A leucine on an exposed strand of RlpA, an endolytic peptidoglycan transglycosylase from Pseudomonadota, offered a binder two kinds of grip: a hydrophobic side chain to lean on and a backbone open to hydrogen bonding. An 83-residue minibinder was modelled against the surface around it, and replacements were tried in turn, each on the best design so far. All structures were computed and all outcomes came from comparing predicted interfaces, so nothing here was measured.

Target sequence: MKKVLLATTMTLLGTLVTLSPASANTASWYGPKFHGKLTASGETFNQNALTAAHKKLKMGTKVRVTNVANGNSVDVCINDRGPYHGNRVIDLSKAAAEKIGMLDEGMAKVTLKILHIPKTYRYGKNVCS

Starting binder: FTEDLSPEEREGLEVLKRLLREAHERGDYQAMIALLKAFAKRVAGQPEVSDMFLPYAETAEELGPEYRREFLDRVYEQIQSLQ

The predicted pose of the binder on its target:
């Protein structure tokens, strides 16, 4: 009921043609079973590091993620790809999700601000250092 | 990680492991990419699992041949270790 009710509430706004869809800027975070798994950048996922997955941003990009509901922000480094399901725009590490107060809910509406795009990218080496 | 897979999805994982081993033994990295994509599609009902495998295939396509082989070798070892 909890996650379904949140999604249903966000979908209710879809009857207003001019409002942004709730799913356009929705974040989630990696479950604990992903810790230690290989990311798409060649780094190993560390749930305690401030990292995230994004479909398109260059690996190593620094992004400020702000939780709309509480105004809390965290700066993350992109080291993985996805999410591709559920119309989410970013998957956060556990540590990043904790910093913006979204752990218990599992999902949050967010804004993203690109802080830095690295000049070069090298597979598996100092991607998010 | 694989605990949430249905019996059919788990059988699909075992088939993937076998076909990946065969492709890896012959050095057919393009076949490995195709197998990863096919499996991601097969497990689309488990979004967390599917979202792990699809990026592996897409990343391998973006890498140059040397890094592609290195990356896919690591992906292969991780997948073979799944229960």
């Amino acid at each position: 009921m909890k996650k379904v009710l949140l999604a249903t509430t966000m979908t209710l706004l879809g009857t207003l043609v001019t409002l942004s869809p709730a799913s356009a800027n929705t974040a989630s975070w990696y479950g604990p079973k992903f810790h230690g798994k290989l990311t798409a950048s060649g780094e190993t996922f560390n749930q305690n590091a401030l990292t995230a997955a994004h479909k398109k941003l260059k690996m190593g990009t620094k992004v400020r993620v702000t939780n709309v509901a509480n105004g809390n922000s965290v700066d993350v480094c992109i080291n993985d790809r996805g999410p591709y399901h559920g119309n989410r725009v970013i998957d956060l590490s556990k540590a990043a999700a904790e910093k913006i107060g979204m752990l218990d809910e599992g999902m949050a509406k967010v804004t993203l601000k690109i802080l830095h795009i690295p000049k070069t990218y090298r597979y598996g080496k100092n991607v998010c250092s | 990680f694989t605990e949430d897979l249905s019996p059919e999805e788990r059988e699909g994982l075992e088939v993937l492991k076998r076909l990946l081993r065969e492709a890896h033994e012959r050095g057919d990295y393009q076949a490995m990419i195709a197998l990863l994509k096919a499996f991601a599609k097969r497990v689309a009902g488990q979004p967390e699992v599917s979202d792990m495998f699809l990026p592996y295939a897409e990343t391998a396509e973006e890498l140059g041949p040397e890094y592609r082989r290195e990356f896919l070798d690591r992906v292969y070892e991780q997948i073979q270790s799944l229960q």

That leucine was the target's Leu38. At the start, the binder's Tyr56, Phe71 and Arg74 lay against it, while Tyr56 and Gln78 hydrogen-bonded to its backbone. Binder helix 3 also ran past the target's Lys33 and Phe34 and along a loop bearing Arg81, Tyr84 and His85. Helix 4 reached the target's Tyr123.

Trial 1, Y56V, made predicted affinity fall sharply. From helix 3, the binder's Tyr56 had both rested on the target's Leu38 and hydrogen-bonded to its backbone. Valine is hydrophobic but short, and it has no hydroxyl, so it probably could not do both jobs. This remained an inference, because the variant could not be placed reliably on the target.

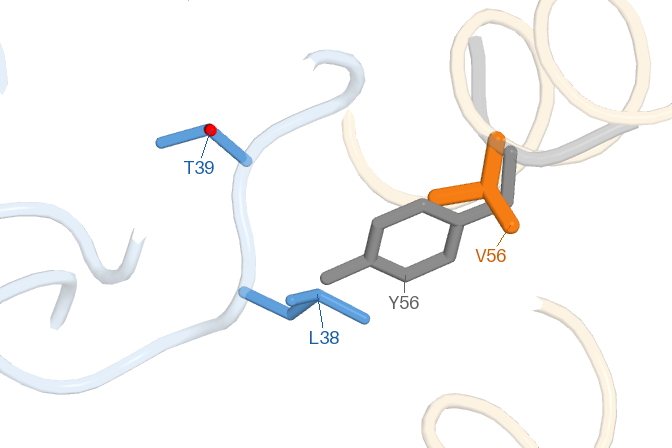
Y56V laid onto the earlier design's pose, with the old side chain in gray, the new one in orange and the target's Leu38 and Thr39 in blue. In every panel, a dashed line is a polar contact in that particular model; some don't hold up in repeat predictions, and the text doesn't count them.

In trial 2, P55Y was predicted to destabilize the complex severely. The binder's Pro55, in helix 3, had fitted its compact ring against the target's Arg81 and Tyr84. No trustworthy arrangement emerged with tyrosine, whose large, rigid ring may have needed more room than this spot allowed.

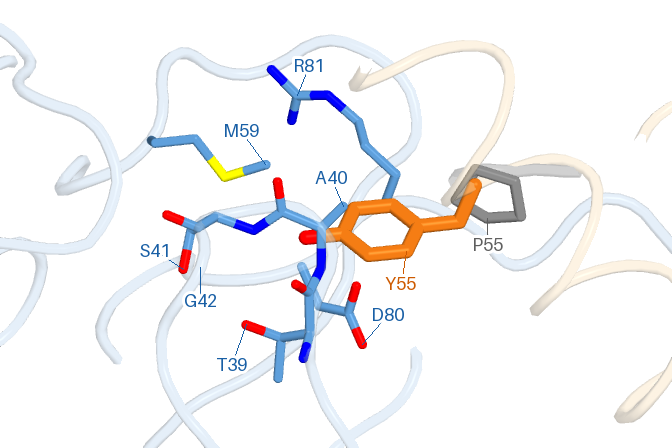
P55Y superimposed on the earlier pose, near target residues including Thr39, Ala40, Asp80 and Arg81.

Computed binding went up with Y67E in trial 3, and this became the best design so far. The glutamate, in helix 4, lay against the target's Tyr123 just as the tyrosine had. The differences appeared nearby: the binder's Phe71 met the target's Gly42, and the binder's Arg74 gave up a hydrogen bond to Tyr123 while gaining contact with the target's Lys125. A negative charge may have suited this stretch of the target, which carried Arg122 and Lys125, although no new salt bridge was seen.

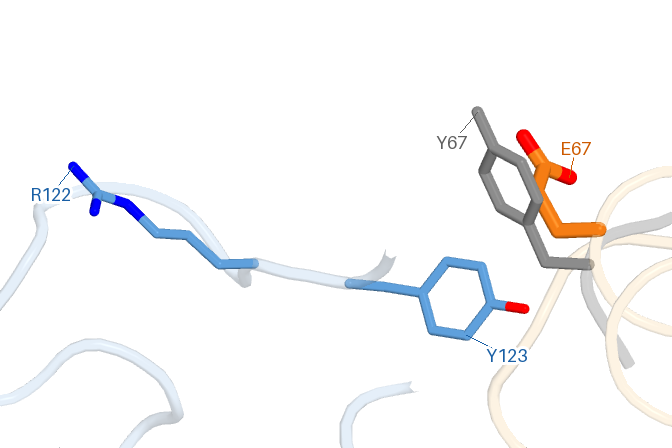
Y67E beside the target's Arg122 and Tyr123.

Trial 4, Q46E, left predicted affinity about level and was not kept. Neither glutamine nor glutamate at this binder loop position held a lasting contact with the target, so the added charge had no evident partner.

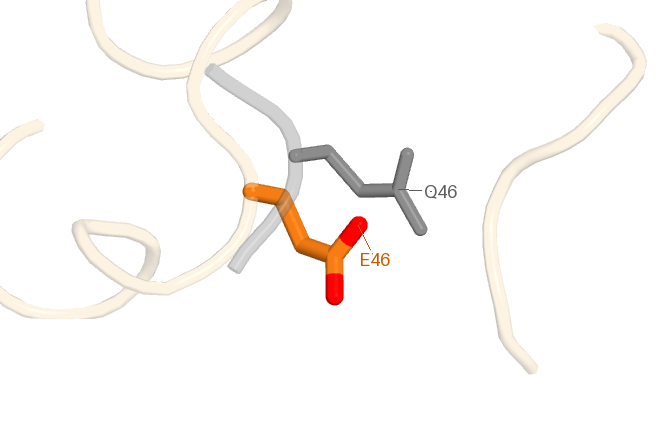
Q46E, with no target residue near enough to be drawn.

D4H, in trial 5, was predicted to be harmless but brought no gain, and Asp4 stayed. This binder loop residue had formed a salt bridge with the target's Lys33, whereas histidine made no consistent contact. The bridge seemed dispensable, perhaps because the binder's Glu48 paired with the same lysine.

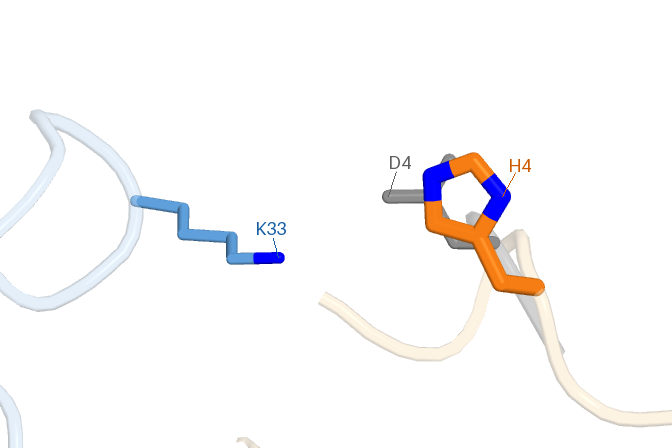
D4H and the target's Lys33.

Trial 6 combined E48D+E62D, and computed binding hardly moved. Both replacements shortened an acidic side chain in helix 3. The binder's Asp48 preserved the salt bridge to the target's Lys33 and the contact with Phe34, while position 62 lost only a glancing touch on the target's Tyr121. The chemistry was largely conserved, and neither replacement was carried forward.

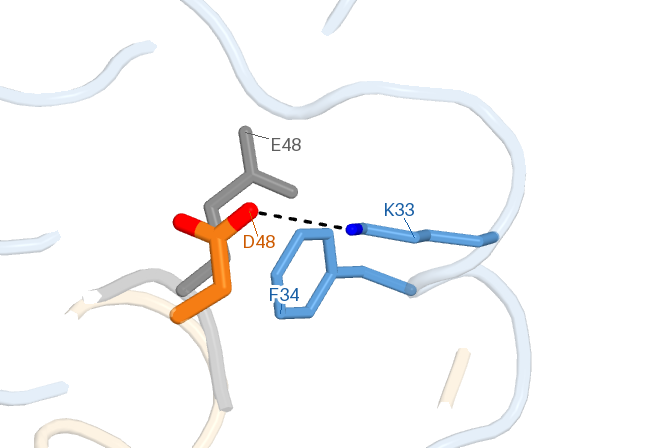
E48D next to the target's Lys33 and Phe34.

The pair F1Y+P55L in trial 7 was far inferior by the score. At the binder's tip, Tyr1 kept the phenylalanine's contacts with the target's Lys33 and Phe34 but lost Lys37. Leu55 still met the target's Arg81 but traded Tyr84 for Ala40. Elsewhere, the binder's Thr59 lost its hydrogen bond to the Ala40 backbone and its Phe71 came away from the target's Leu38 and Gly42, although its Asp51 gained contact with His85. The binder may have seated less well overall, but the blame could not be assigned to either replacement alone.

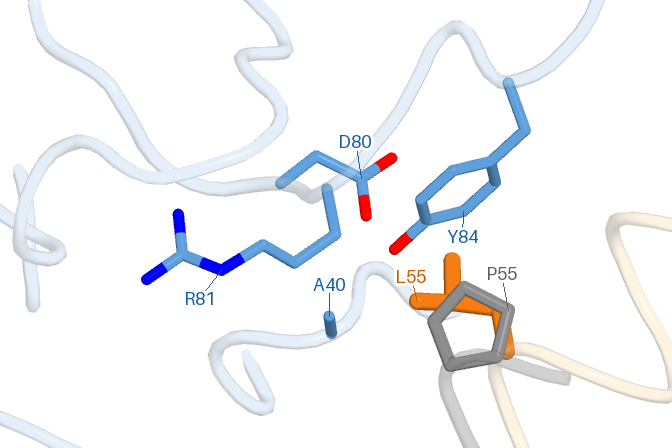
P55L among the target's Ala40, Asp80, Arg81 and Tyr84.

Trial 8 introduced V75R, which was predicted to be very harmful. The binder's Val75, in helix 4, had only grazed the target's Leu38, so lost contact was an unlikely explanation. The variant yielded no dependable complex. A long, charged side chain may have crowded the binder residues gathered around that leucine.

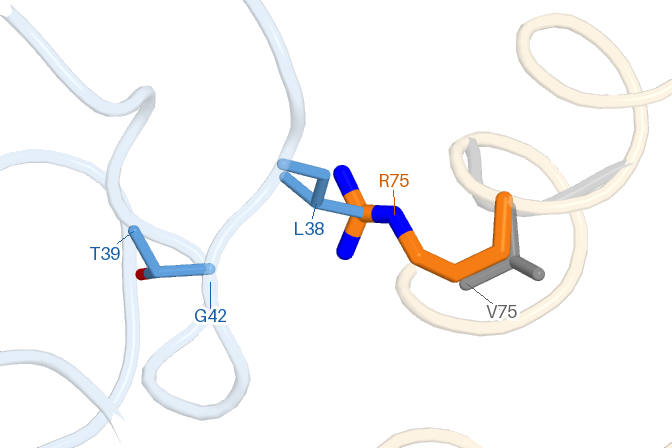
V75R overlaid on the earlier pose, with the target's Leu38, Thr39 and Gly42.

Predicted affinity fell steeply with R74Y in trial 9. From helix 4, the binder's Arg74 had lain against the target's Leu38 and Lys125 and hydrogen-bonded to the backbone of Gly42. Arginine joins a flexible hydrocarbon stem to a tip that donates hydrogen bonds, and a stiff phenol ring probably could not match that geometry. The variant's position on the target was left uncertain.

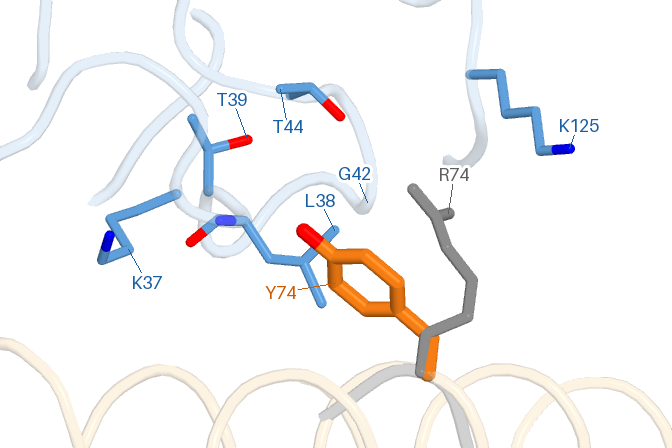
R74Y placed on the earlier pose, near target residues including Leu38, Gly42 and Lys125.

Trial 10, R74Y+Q78L, was predicted to destabilize the complex greatly, and no reliable binding mode was found. The binder's Gln78 had touched the target's Lys37 and hydrogen-bonded to the Leu38 backbone, a bond that a leucine side chain cannot make. Since R74Y was already damaging alone, the trial showed only that Q78L did not rescue it.

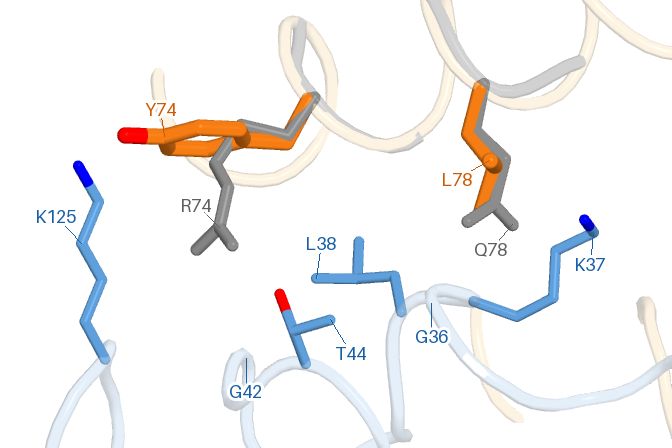
R74Y+Q78L laid over the earlier pose, with target residues including Lys37, Leu38 and Gly42.

In trial 11, E48Y+P55I raised predicted affinity by a large margin, and both replacements entered the best design so far. The binder's Tyr48 gave up the glutamate's salt bridge to the target's Lys33, kept Phe34, and reached His85 and Arg88. An aromatic ring is well shaped to lie against such flat side chains. Ile55 retained proline's contacts with the target's Arg81 and Tyr84, and it supplied a backbone amide hydrogen that may have steadied helix 3.

The binder's Glu58 also regained a hydrogen bond to Tyr84 that had been present at the start. Its Thr59 lost the bond to the target's Ala40 and its Phe71 left Gly42, both as in trial 7, so those losses were evidently tolerable here. How the gain divided between the two replacements was unknown.

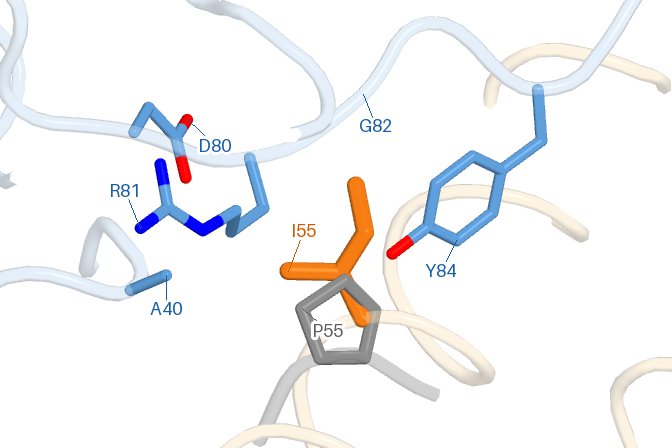
P55I with the target's Ala40, Asp80, Arg81, Gly82 and Tyr84.

With I55R+F71Y in trial 12, computed binding went far down. The binder's Arg55 left the target's Tyr84, stayed on Arg81, touched Ala40 and formed a salt bridge with Asp80. Tyr71 kept the phenylalanine's contacts with the target's Leu38 and Tyr123 and added a hydrogen bond to the Thr39 backbone. The binder's Ser50 bonded to the target's His85, and its Asp51 paired with Arg88 while nearing the like-charged Asp91. Meanwhile, the binder's Phe1, Tyr48 and Leu63 parted from the target's Lys37, Arg88 and Tyr121, respectively. The new polar bonds may not have repaid the lost packing and the cost of shedding water, though the contacts did not settle the cause.

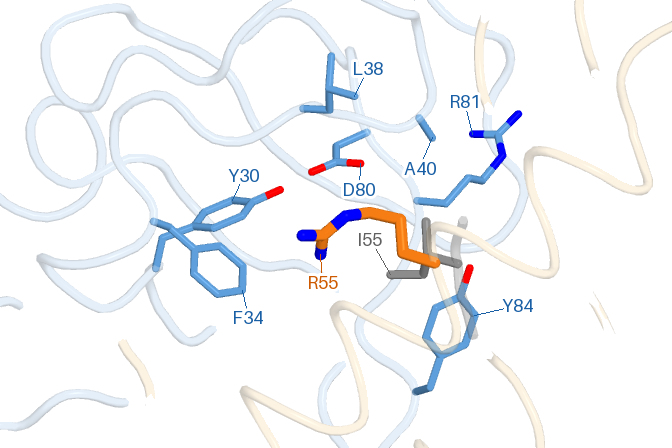
I55R amid target residues including Ala40, Asp80, Arg81 and Tyr84.

Trial 13, I55M, was predicted to be helpful and gave a new best design so far. The binder's Met55 held on to the target's Arg81 and Tyr84 while extending to Thr39 and Ala40. Unbranched, flexible and uncharged, methionine probably fitted between these two stretches of target better than isoleucine did. The binder's Tyr48 also gained the target's Ser28, its Ser50 hydrogen-bonded to His85, and its Asp51 met Pro83, while its Leu63 lost Tyr121.

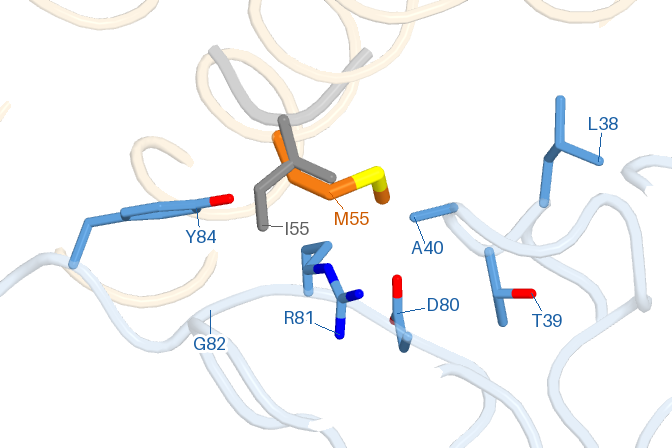
I55M with target residues including Thr39, Ala40, Arg81 and Tyr84.

Y48N+R74L, in trial 14, proved greatly inferior by the score. Where the binder's Tyr48 had spanned the target's Ser28, Phe34 and Arg88, asparagine reached only Phe34. Leu74 still leaned on the target's Leu38 but lacked arginine's hydrogen bond to Gly42. The binder's Pro47 also left the target's His85, and its Asp51 lost both Pro83 and a hydrogen bond to the Tyr84 backbone. A new salt bridge from the binder's Glu3 to the target's Lys33 did not compensate. Either replacement, or both, could have caused the drop.

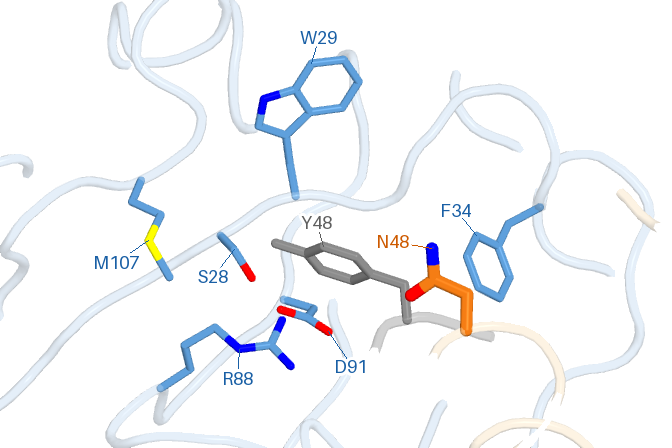
Y48N near target residues including Ser28, Phe34 and Arg88.

Trial 15 repeated Q46E on the best design so far, and predicted affinity was essentially unchanged. Both side chains merely brushed the target's Lys33 from the binder's loop. A nearby opposite charge was not enough to produce a salt bridge, and Gln46 was retained.

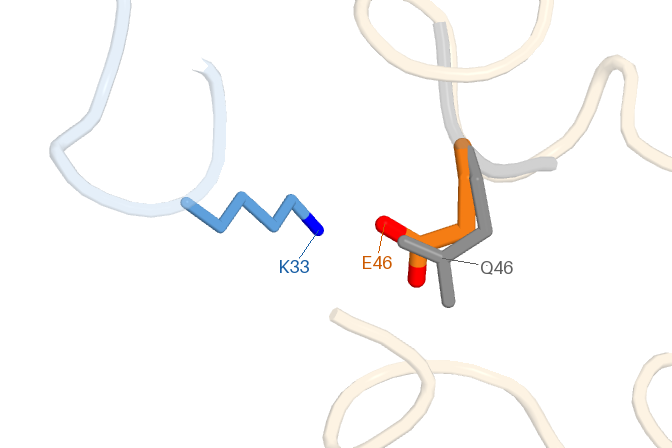
Q46E beside the target's Lys33.

In trial 16, L54G+M55W was predicted to be severely harmful, and the variant could not be positioned with any certainty. The binder's Leu54 had rested on the target's Tyr84, and Met55 had linked that residue and Arg81 with Thr39 and Ala40. Glycine removes the side chain and tends to loosen a helix, while tryptophan may have been too bulky, as tyrosine seemed to be in trial 2. These effects could not be separated.

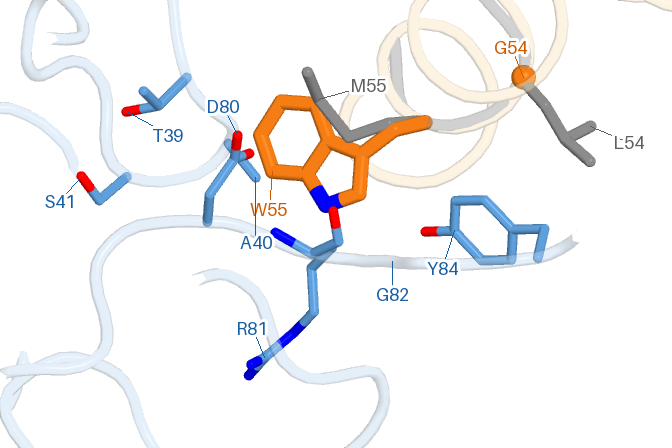
L54G+M55W superimposed on the earlier pose, with target residues including Thr39, Ala40, Arg81 and Tyr84.

The overall best design came from trial 13 and differed from the start by E48Y+P55M+Y67E. It was far superior to the starting design by the score, and its interface was predicted with confidence.

Final binder: FTEDLSPEEREGLEVLKRLLREAHERGDYQAMIALLKAFAKRVAGQPYVSDMFLMYAETAEELGPEERREFLDRVYEQIQSLQ

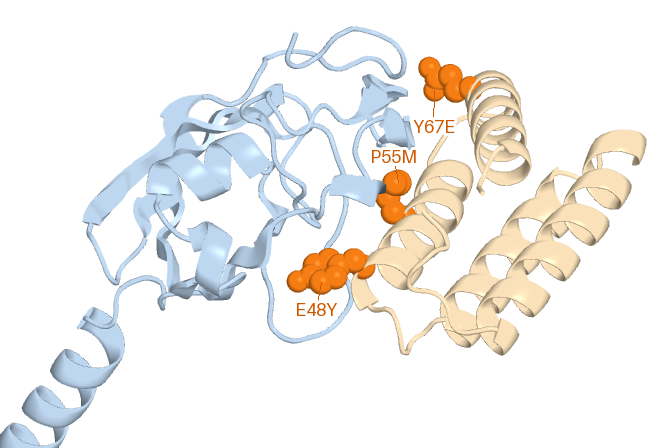
The whole final complex, with the target in pale blue, the binder in pale orange and the side chains that differ from the start as orange spheres.

The predictions favored a binder that surrounded the target's Leu38 while bonding to the exposed backbone at and near it. The binder's Tyr56 and Arg74 each combined packing with such a bond, supported by Phe71 and Gln78. Along helix 3, the preference was for a flexible, nonpolar methionine at 55 and, on the evidence of paired replacements only, an aromatic tyrosine at 48. The binder's Ser50, Asp51 and Leu54 held the target's loop around Tyr84 and His85, and glutamate was favored over tyrosine at binder position 67.

Changes at the binder's loop positions 4 and 46 mattered little. The predictions argued against shortening Tyr56, exchanging Arg74 for a ring, or putting arginine at 75 or a bulky aromatic at 55. Leucine and arginine at 55 also fared poorly, though each was tried only alongside another replacement. Overall, well-fitted packing and hydrogen bonds to the target's backbone appeared to do more for computed binding than added salt bridges did.